The target was ABC-three component system middle component 6, from Staphylococcaceae.

Target sequence: MLIIDENSKPIDTIYYTAGCIMQCLKKESSESDEIYNTIRRNFNENLDFSTYLLALNFLFLIDKVMVDEKGILKCI

Starting nanobody sequence: QVQLVESGGGLVRTGGSLRLSCAASGSTDDIKVFKWYRQAPGLQREWIATIYPLGEIEYASSVEGRFTGSRENEETVYLYLNNLEPEDTAVYYCEVFVVDSVETYWGQGTQVTVSS

Here is the predicted structure of the unmutated complex.
């Protein structure tokens, strides 16, 4: 498991976080708050919500994730 | 897996220019963040530049204005070294972070030697 070091720039953290989101969604589709909590628990306990949202938004922009009519996040 | 091949190093006189390249094969469709580093003998590895997936590039203050990064595609990036000085002599390394797999790869490095 990769650990984000203290010297990581915020933008680097966004792309690492995007990767973590994809790993979580490949295992199980779920709601955004559940994915955020999973990442904090398993990858980066210091992840703030704004960084998570930027990472998620990036994944939407490049068509790597979608949300269904029930609000569940899924990998495309 | 992903393989990195750096090239473009060599011997150049002070004030000269070089173009380094880094090609990441085996991951054509994956989203990648590329970084350039260098390491002179006896010194710590120094971050030089980061080339982000959507085109933004950041530079270390030590090289800003002289070095220029660019991204050709998802597999290949360049580093243009201009106005080279003997202090730029180092092995230059490429690092790639593959977002899709959360994996990091390093190249073997390419030697740049700047003579006075």
């Amino acid at each position: 498991m990769l650990i984000i070091d203290e010297n990581s720039k915020p933008i680097d953290t966004i792309y690492y976080t995007a990767g973590c989101i994809m790993q979580c969604l490949k295992k199980e589709s779920s709601e955004s708050d559940e994915i955020y909590n999973t990442i904090r628990r398993n990858f980066n306990e210091n992840l703030d919500f704004s960084t998570y949202l930027l990472a998620l938004n990036f994944l939407f922009l490049i068509d790597k994730v979608m949300v269904d009519e029930k609000g569940i996040l899924k990998c495309i | 897996q992903v393989q990195l091949v750096e090239s473009g190093g060599g011997l150049v006189r002070t004030g000269g220019s070089l173009r380094l390249s880094c090609a990441a094969s085996g991951s054509t469709d994956d989203i990648k963040v590329f970084k350039w580093y260098r390491q002179a003998p006896g010194l710590q590895r120094e971050w030089i530049a980061t080339i982000y997936p959507l085109g933004e590039i950041e530079y270390a203050s030590s090289v800003e204005g002289r070095f220029t990064g660019s991204r050709e595609n998802e597999e290949t990036v360049y580093l243009y070294l201009n106005n080279l000085e003997p202090e730029d002599t180092a092995v230059y390394y490429c690092e790639v972070f593959v977002v899709d797999s959360v994996e990091t790869y390093w190249g073997q490095g390419t030697q740049v030697t700047v003579s006075s």

Nothing was measured in the laboratory; all structures and effects on binding were computational predictions.

The first variant changed the nanobody's aspartate 29 to glutamate and aspartate 100 to proline (numbered sequentially along the chain). Predicted affinity was far lower than for the starting design, which served as the template, the best design so far. Binder Asp29 had only grazed target Lys64, whereas binder Asp100 had formed a salt bridge with it, lain against target Met22 and made backbone hydrogen bonds to Gln23 and Lys26. The variant could not be placed reliably, perhaps because proline removed the charge and constrained the CDR3 loop.

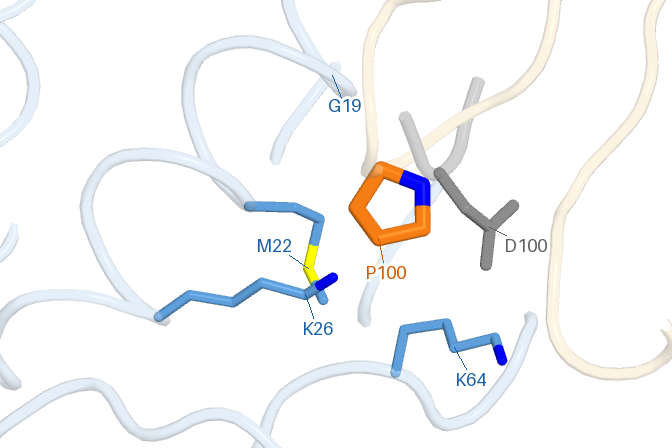
Aspartate 100 to proline, with the old side chain gray, the new one orange, and target Gly19, Met22, Lys26 and Lys64 blue. Each close-up shows one of several predicted models, with close polar atoms joined by dashes; the text follows the consensus of the predictions, so the two can differ.

Changing leucine 54 to asparagine and aspartate 100 to threonine was strongly disfavored by the calculation. No dependable binding mode emerged. Binder Leu54, in CDR2, had rested on target Phe58, a poor partner for a polar amide, and threonine could not retain the salt bridge to target Lys64. Either loss may have been responsible.

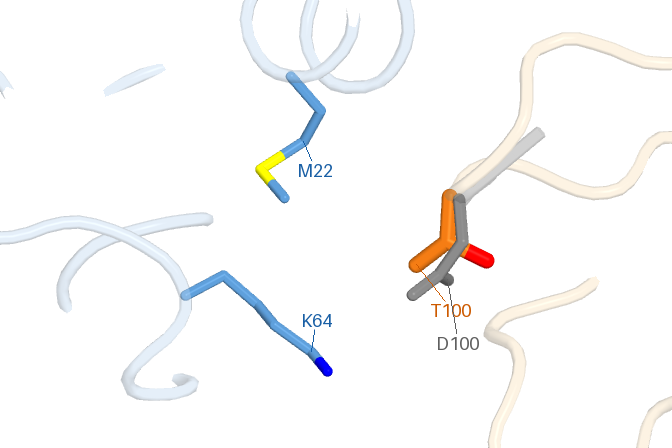
Aspartate 100 to threonine, beside target Met22 and Lys64.

The substitutions valine 33 to tyrosine and glutamate 56 to valine were predicted to weaken binding greatly. In the template, Val33 of CDR1 met target Tyr15, while Glu56 of CDR2 only brushed target Ile11. The new arrangement was uncertain, and these contacts did not reveal which substitution was at fault.

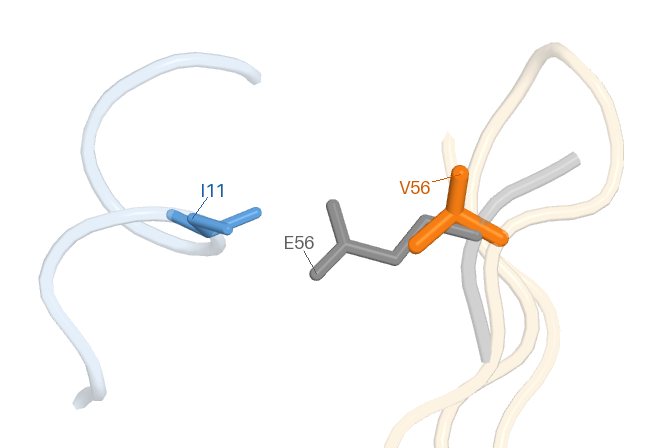
Glutamate 56 to valine near target Ile11, with the variant overlaid on the template's pose.

A variant combining leucine 54 to valine with threonine 104 to glycine was expected to be a weaker binder. Its placement was unresolved. The shorter valine may have reached target Phe58 less well, while glycine may have loosened CDR3, although binder Thr104 had made no lasting target contact.

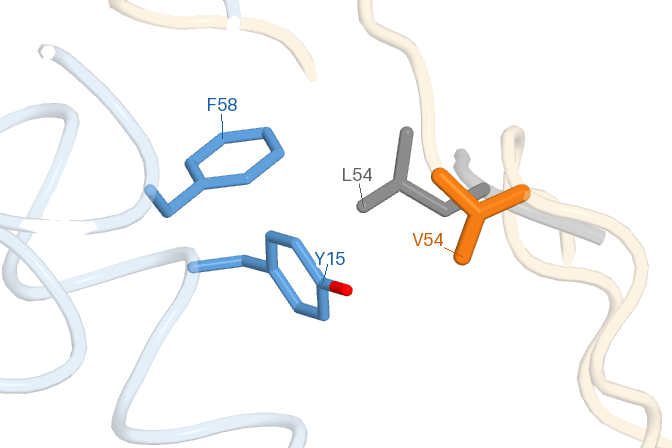
Leucine 54 to valine, superimposed on the template's pose beside target Tyr15 and Phe58.

For phenylalanine 97 to methionine with valine 99 to leucine, the predicted effect was negative. The original CDR3 residues had sat against target Tyr16 and Ala18, respectively. Both replacements were hydrophobic, yet no convincing complex resulted, suggesting that side-chain shape mattered along this target helix.

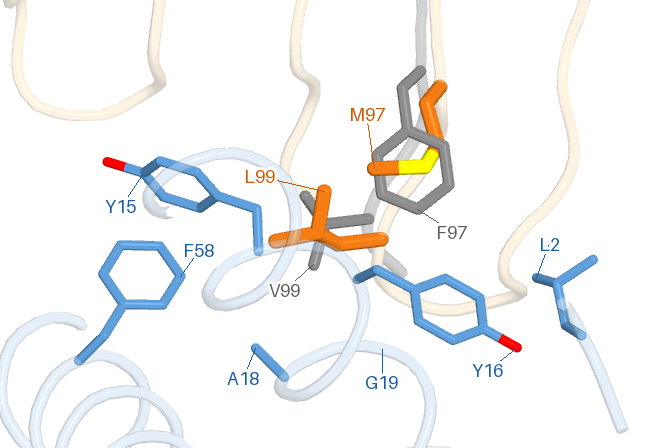
Phenylalanine 97 to methionine and valine 99 to leucine, among target residues including Tyr15, Tyr16 and Ala18.

When isoleucine 31 was changed to phenylalanine and tyrosine 52 to leucine, predicted affinity was much lower. Binder Ile31 had nestled against target Phe58, Ile62 and Lys64, and binder Tyr52 had contacted target Ile11 and Tyr15 while hydrogen bonding to Asp12. Crowding at position 31 was plausible, but without a trustworthy structure or separate substitutions, the cause remained open.

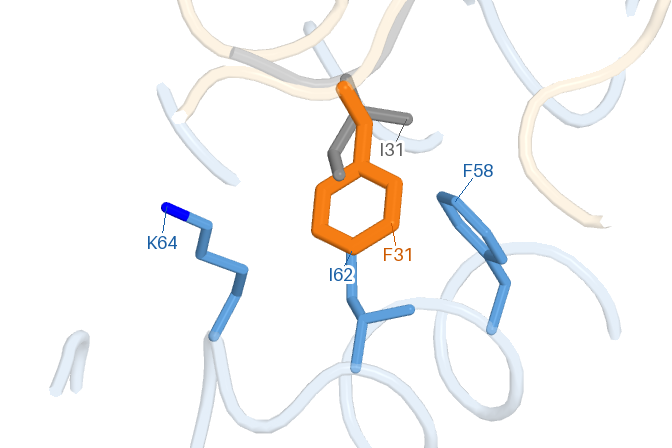
Isoleucine 31 to phenylalanine, facing target Phe58, Ile62 and Lys64.

Glutamate 56 to leucine, paired with valine 102 to asparagine, was predicted to weaken binding. Binder Glu56 had been only marginally in contact with target Ile11, but Val102 in CDR3 had lain across target Tyr16, Gly19 and Gln23. The variant found no clear docking position. Because glycine has no side chain, it lets a partner approach a helix closely, and burying a polar amide there may have cost more than burying valine.

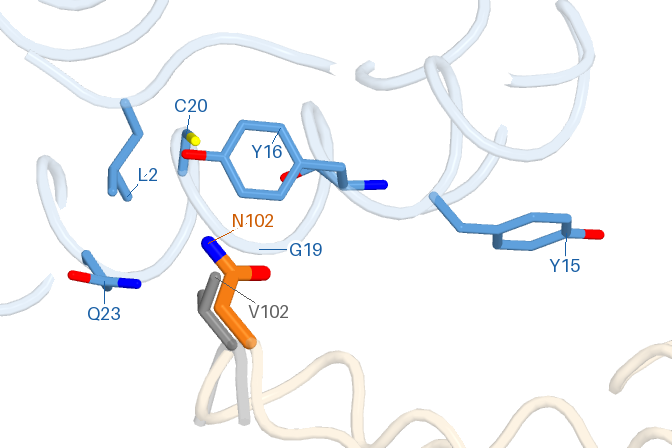
Valine 102 to asparagine, near target Tyr16, Gly19, Cys20 and Gln23.

On its own, tyrosine 52 to tryptophan was disfavored by the calculation. The nanobody no longer had a well-defined position, possibly because the broad, rigid indole fitted poorly where tyrosine had met target Ile11, Asp12 and Tyr15.

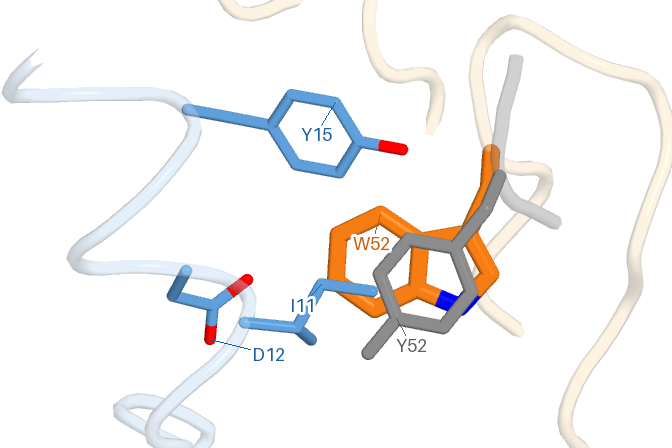
Tyrosine 52 to tryptophan, next to target Ile11, Asp12 and Tyr15.

Aspartate 29 to glutamate recurred alongside lysine 35 to histidine, and the predicted effect was strongly negative. Binder Lys35 had formed a salt bridge with target Asp12, which histidine, shorter and mostly uncharged at neutral pH, would be unlikely to preserve. That seemed a likelier cause than disturbing the faint contact between binder Asp29 and target Lys64, but the complex could not be modelled with confidence and neither substitution was tested alone.

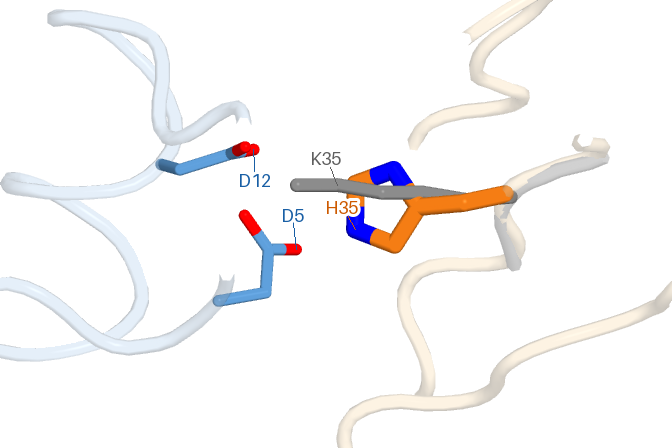
Lysine 35 to histidine, with target Asp5 and Asp12.

Tyrosine 52 to arginine with aspartate 100 to glutamate left predicted affinity about the same, and the template was retained. Binder Arg52 still lay against target Ile11 and Tyr15, though without the hydrogen bond to Asp12. Binder Glu100 reproduced the contacts of aspartate, including the salt bridge to target Lys64. The result suggested that either acid could serve at position 100 and that position 52 did not require an aromatic ring.

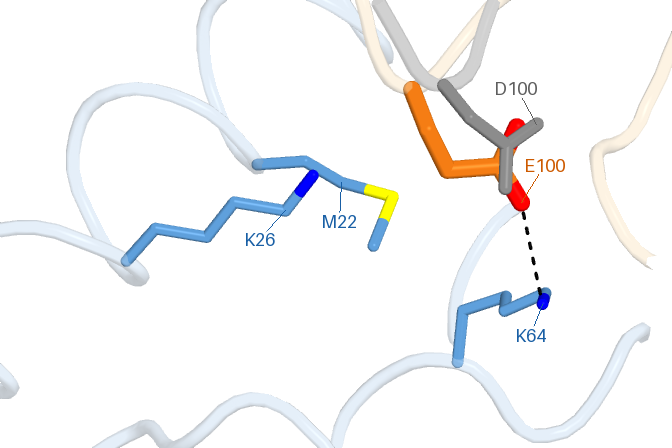
Aspartate 100 to glutamate, beside target Met22, Lys26 and Lys64.

The variant carrying only aspartate 100 to methionine was expected to be a weaker binder. Methionine might have offered a nonpolar partner to target Met22, but it could not pair with the charge of target Lys64, and no reliable arrangement was found. Set beside the tolerated glutamate, this isolated substitution pointed to the value of a negative charge here.

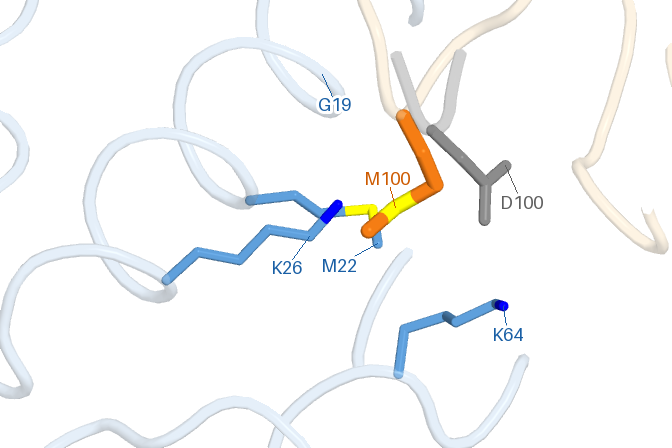
Aspartate 100 to methionine, laid onto the template's pose near target Gly19, Met22, Lys26 and Lys64.

Changing isoleucine 31 to valine and tyrosine 52 to threonine was favored by the calculation, and this variant became the template. Binder Val31 stayed against target Phe58 and Ile62 but no longer reached Lys64. Binder Thr52 kept target Tyr15 while giving up Ile11 and the hydrogen bond to Asp12. Lost contacts did not explain the gain. Smaller side chains may have let the loops settle more comfortably, though neither substitution could be credited separately.

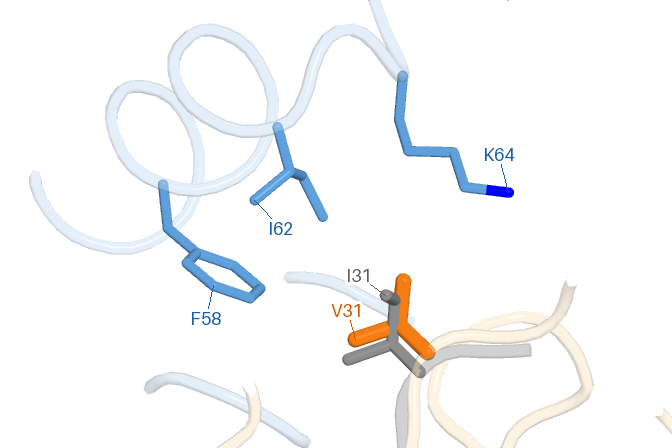
Isoleucine 31 to valine, facing target Phe58, Ile62 and Lys64.

On this template, lysine 32 to tyrosine and valine 102 to isoleucine were together predicted to strengthen binding, and both were carried forward. Binder Ile102 retained target Tyr16, Gly19 and Gln23 and also reached Cys20, consistent with its extra carbon filling space along the helix. Binder position 32 made no persistent target contact before or after. However, nearby binder Asp29 gained a backbone hydrogen bond to target Lys64, so the tyrosine may have contributed indirectly through the shape of CDR1.

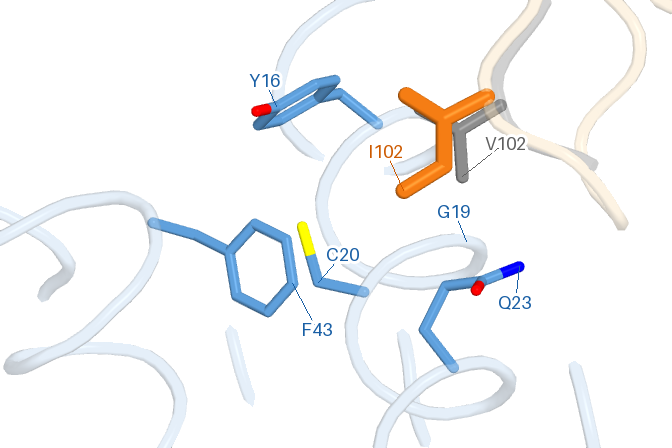
Valine 102 to isoleucine, among target Tyr16, Gly19, Cys20, Gln23 and Phe43.

With phenylalanine 97 to glutamine and valine 99 to histidine, predicted affinity was far lower. In the template, binder Phe97 leaned on target Tyr15 and Tyr16, and binder Val99 covered target Ala18. The variant had no credible binding mode. Glutamine removed a ring from an aromatic cluster, and histidine put a larger, more polar group opposite a small alanine; either could have disrupted the fit.

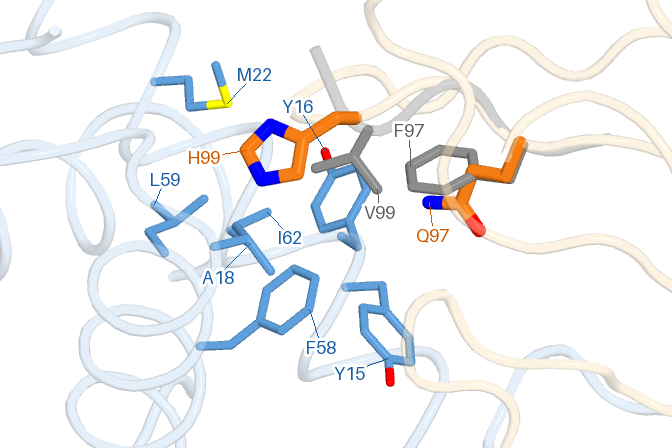
Phenylalanine 97 to glutamine and valine 99 to histidine, overlaid on the template's pose near target Tyr15, Tyr16, Ala18, Met22 and Phe58.

The single substitution valine 33 to phenylalanine had a positive predicted effect and was adopted into the template. Binder Phe33 kept the contact with target Tyr15 and extended to Asp12, while binder Phe97 lost its contact with Tyr15. The ring probably covered this part of the helix more fully than valine had. The similar tyrosine had appeared here in a strongly disfavored variant, but its hydroxyl, the accompanying substitution at position 56 or the earlier template could each have accounted for the difference.

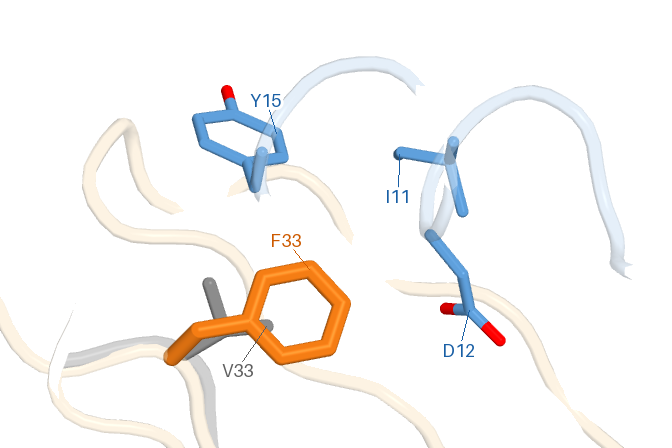
Valine 33 to phenylalanine, next to target Ile11, Asp12 and Tyr15.

Threonine 28 to isoleucine with serine 101 to leucine was predicted to weaken binding greatly. Binder position 28 still had no stable target contact, and Leu101, like the serine before it, only skimmed target Gln23. The neighboring binder Asp100, however, lost its backbone hydrogen bond to target Lys26 and its salt bridge to Lys64. One or both substitutions may therefore have shifted CDR3 while scarcely contacting the target themselves.

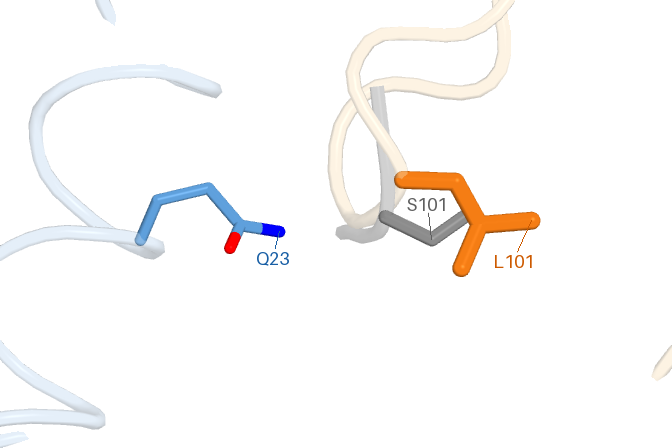
Serine 101 to leucine, beside target Gln23.

The best design overall carried isoleucine 31 to valine, lysine 32 to tyrosine, valine 33 to phenylalanine, tyrosine 52 to threonine and valine 102 to isoleucine. It was expected to be a far stronger binder than the starting nanobody, although its interface was predicted with only moderate confidence.

Final nanobody sequence: QVQLVESGGGLVRTGGSLRLSCAASGSTDDVYFFKWYRQAPGLQREWIATITPLGEIEYASSVEGRFTGSRENEETVYLYLNNLEPEDTAVYYCEVFVVDSIETYWGQGTQVTVSS

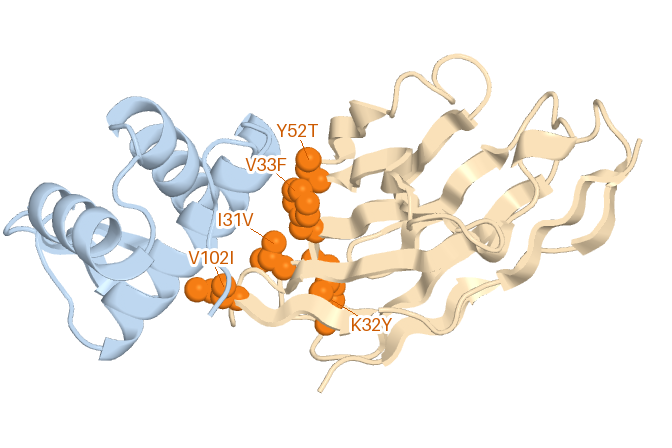
The final complex, with the target pale blue, the binder pale orange, and side chains that differ from the start as orange spheres.

Against this target, the predictions favored a closely fitted nonpolar surface flanked by complementary charges. At its center, aromatic binder residues Phe33 and Phe97 met target Tyr15 and Tyr16, respectively, compact binder Val99 faced target Ala18, and binder Ile102 covered target Gly19 and Cys20. Aliphatic side chains at binder positions 31 and 54 suited the patch around target Phe58, and a small threonine sufficed at position 52. The favored designs all kept binder Lys35 opposite target Asp12 and an acid at binder position 100 opposite target Lys64.

The predictions argued against removing the charge at binder position 100 or placing tryptophan at 52. Less certainly, because the evidence came from paired substitutions, they also disfavored losing Lys35, a bulky ring at 31, polar residues at 54, 97, 99 or 102, and peripheral changes that disturbed the contacts of Asp100.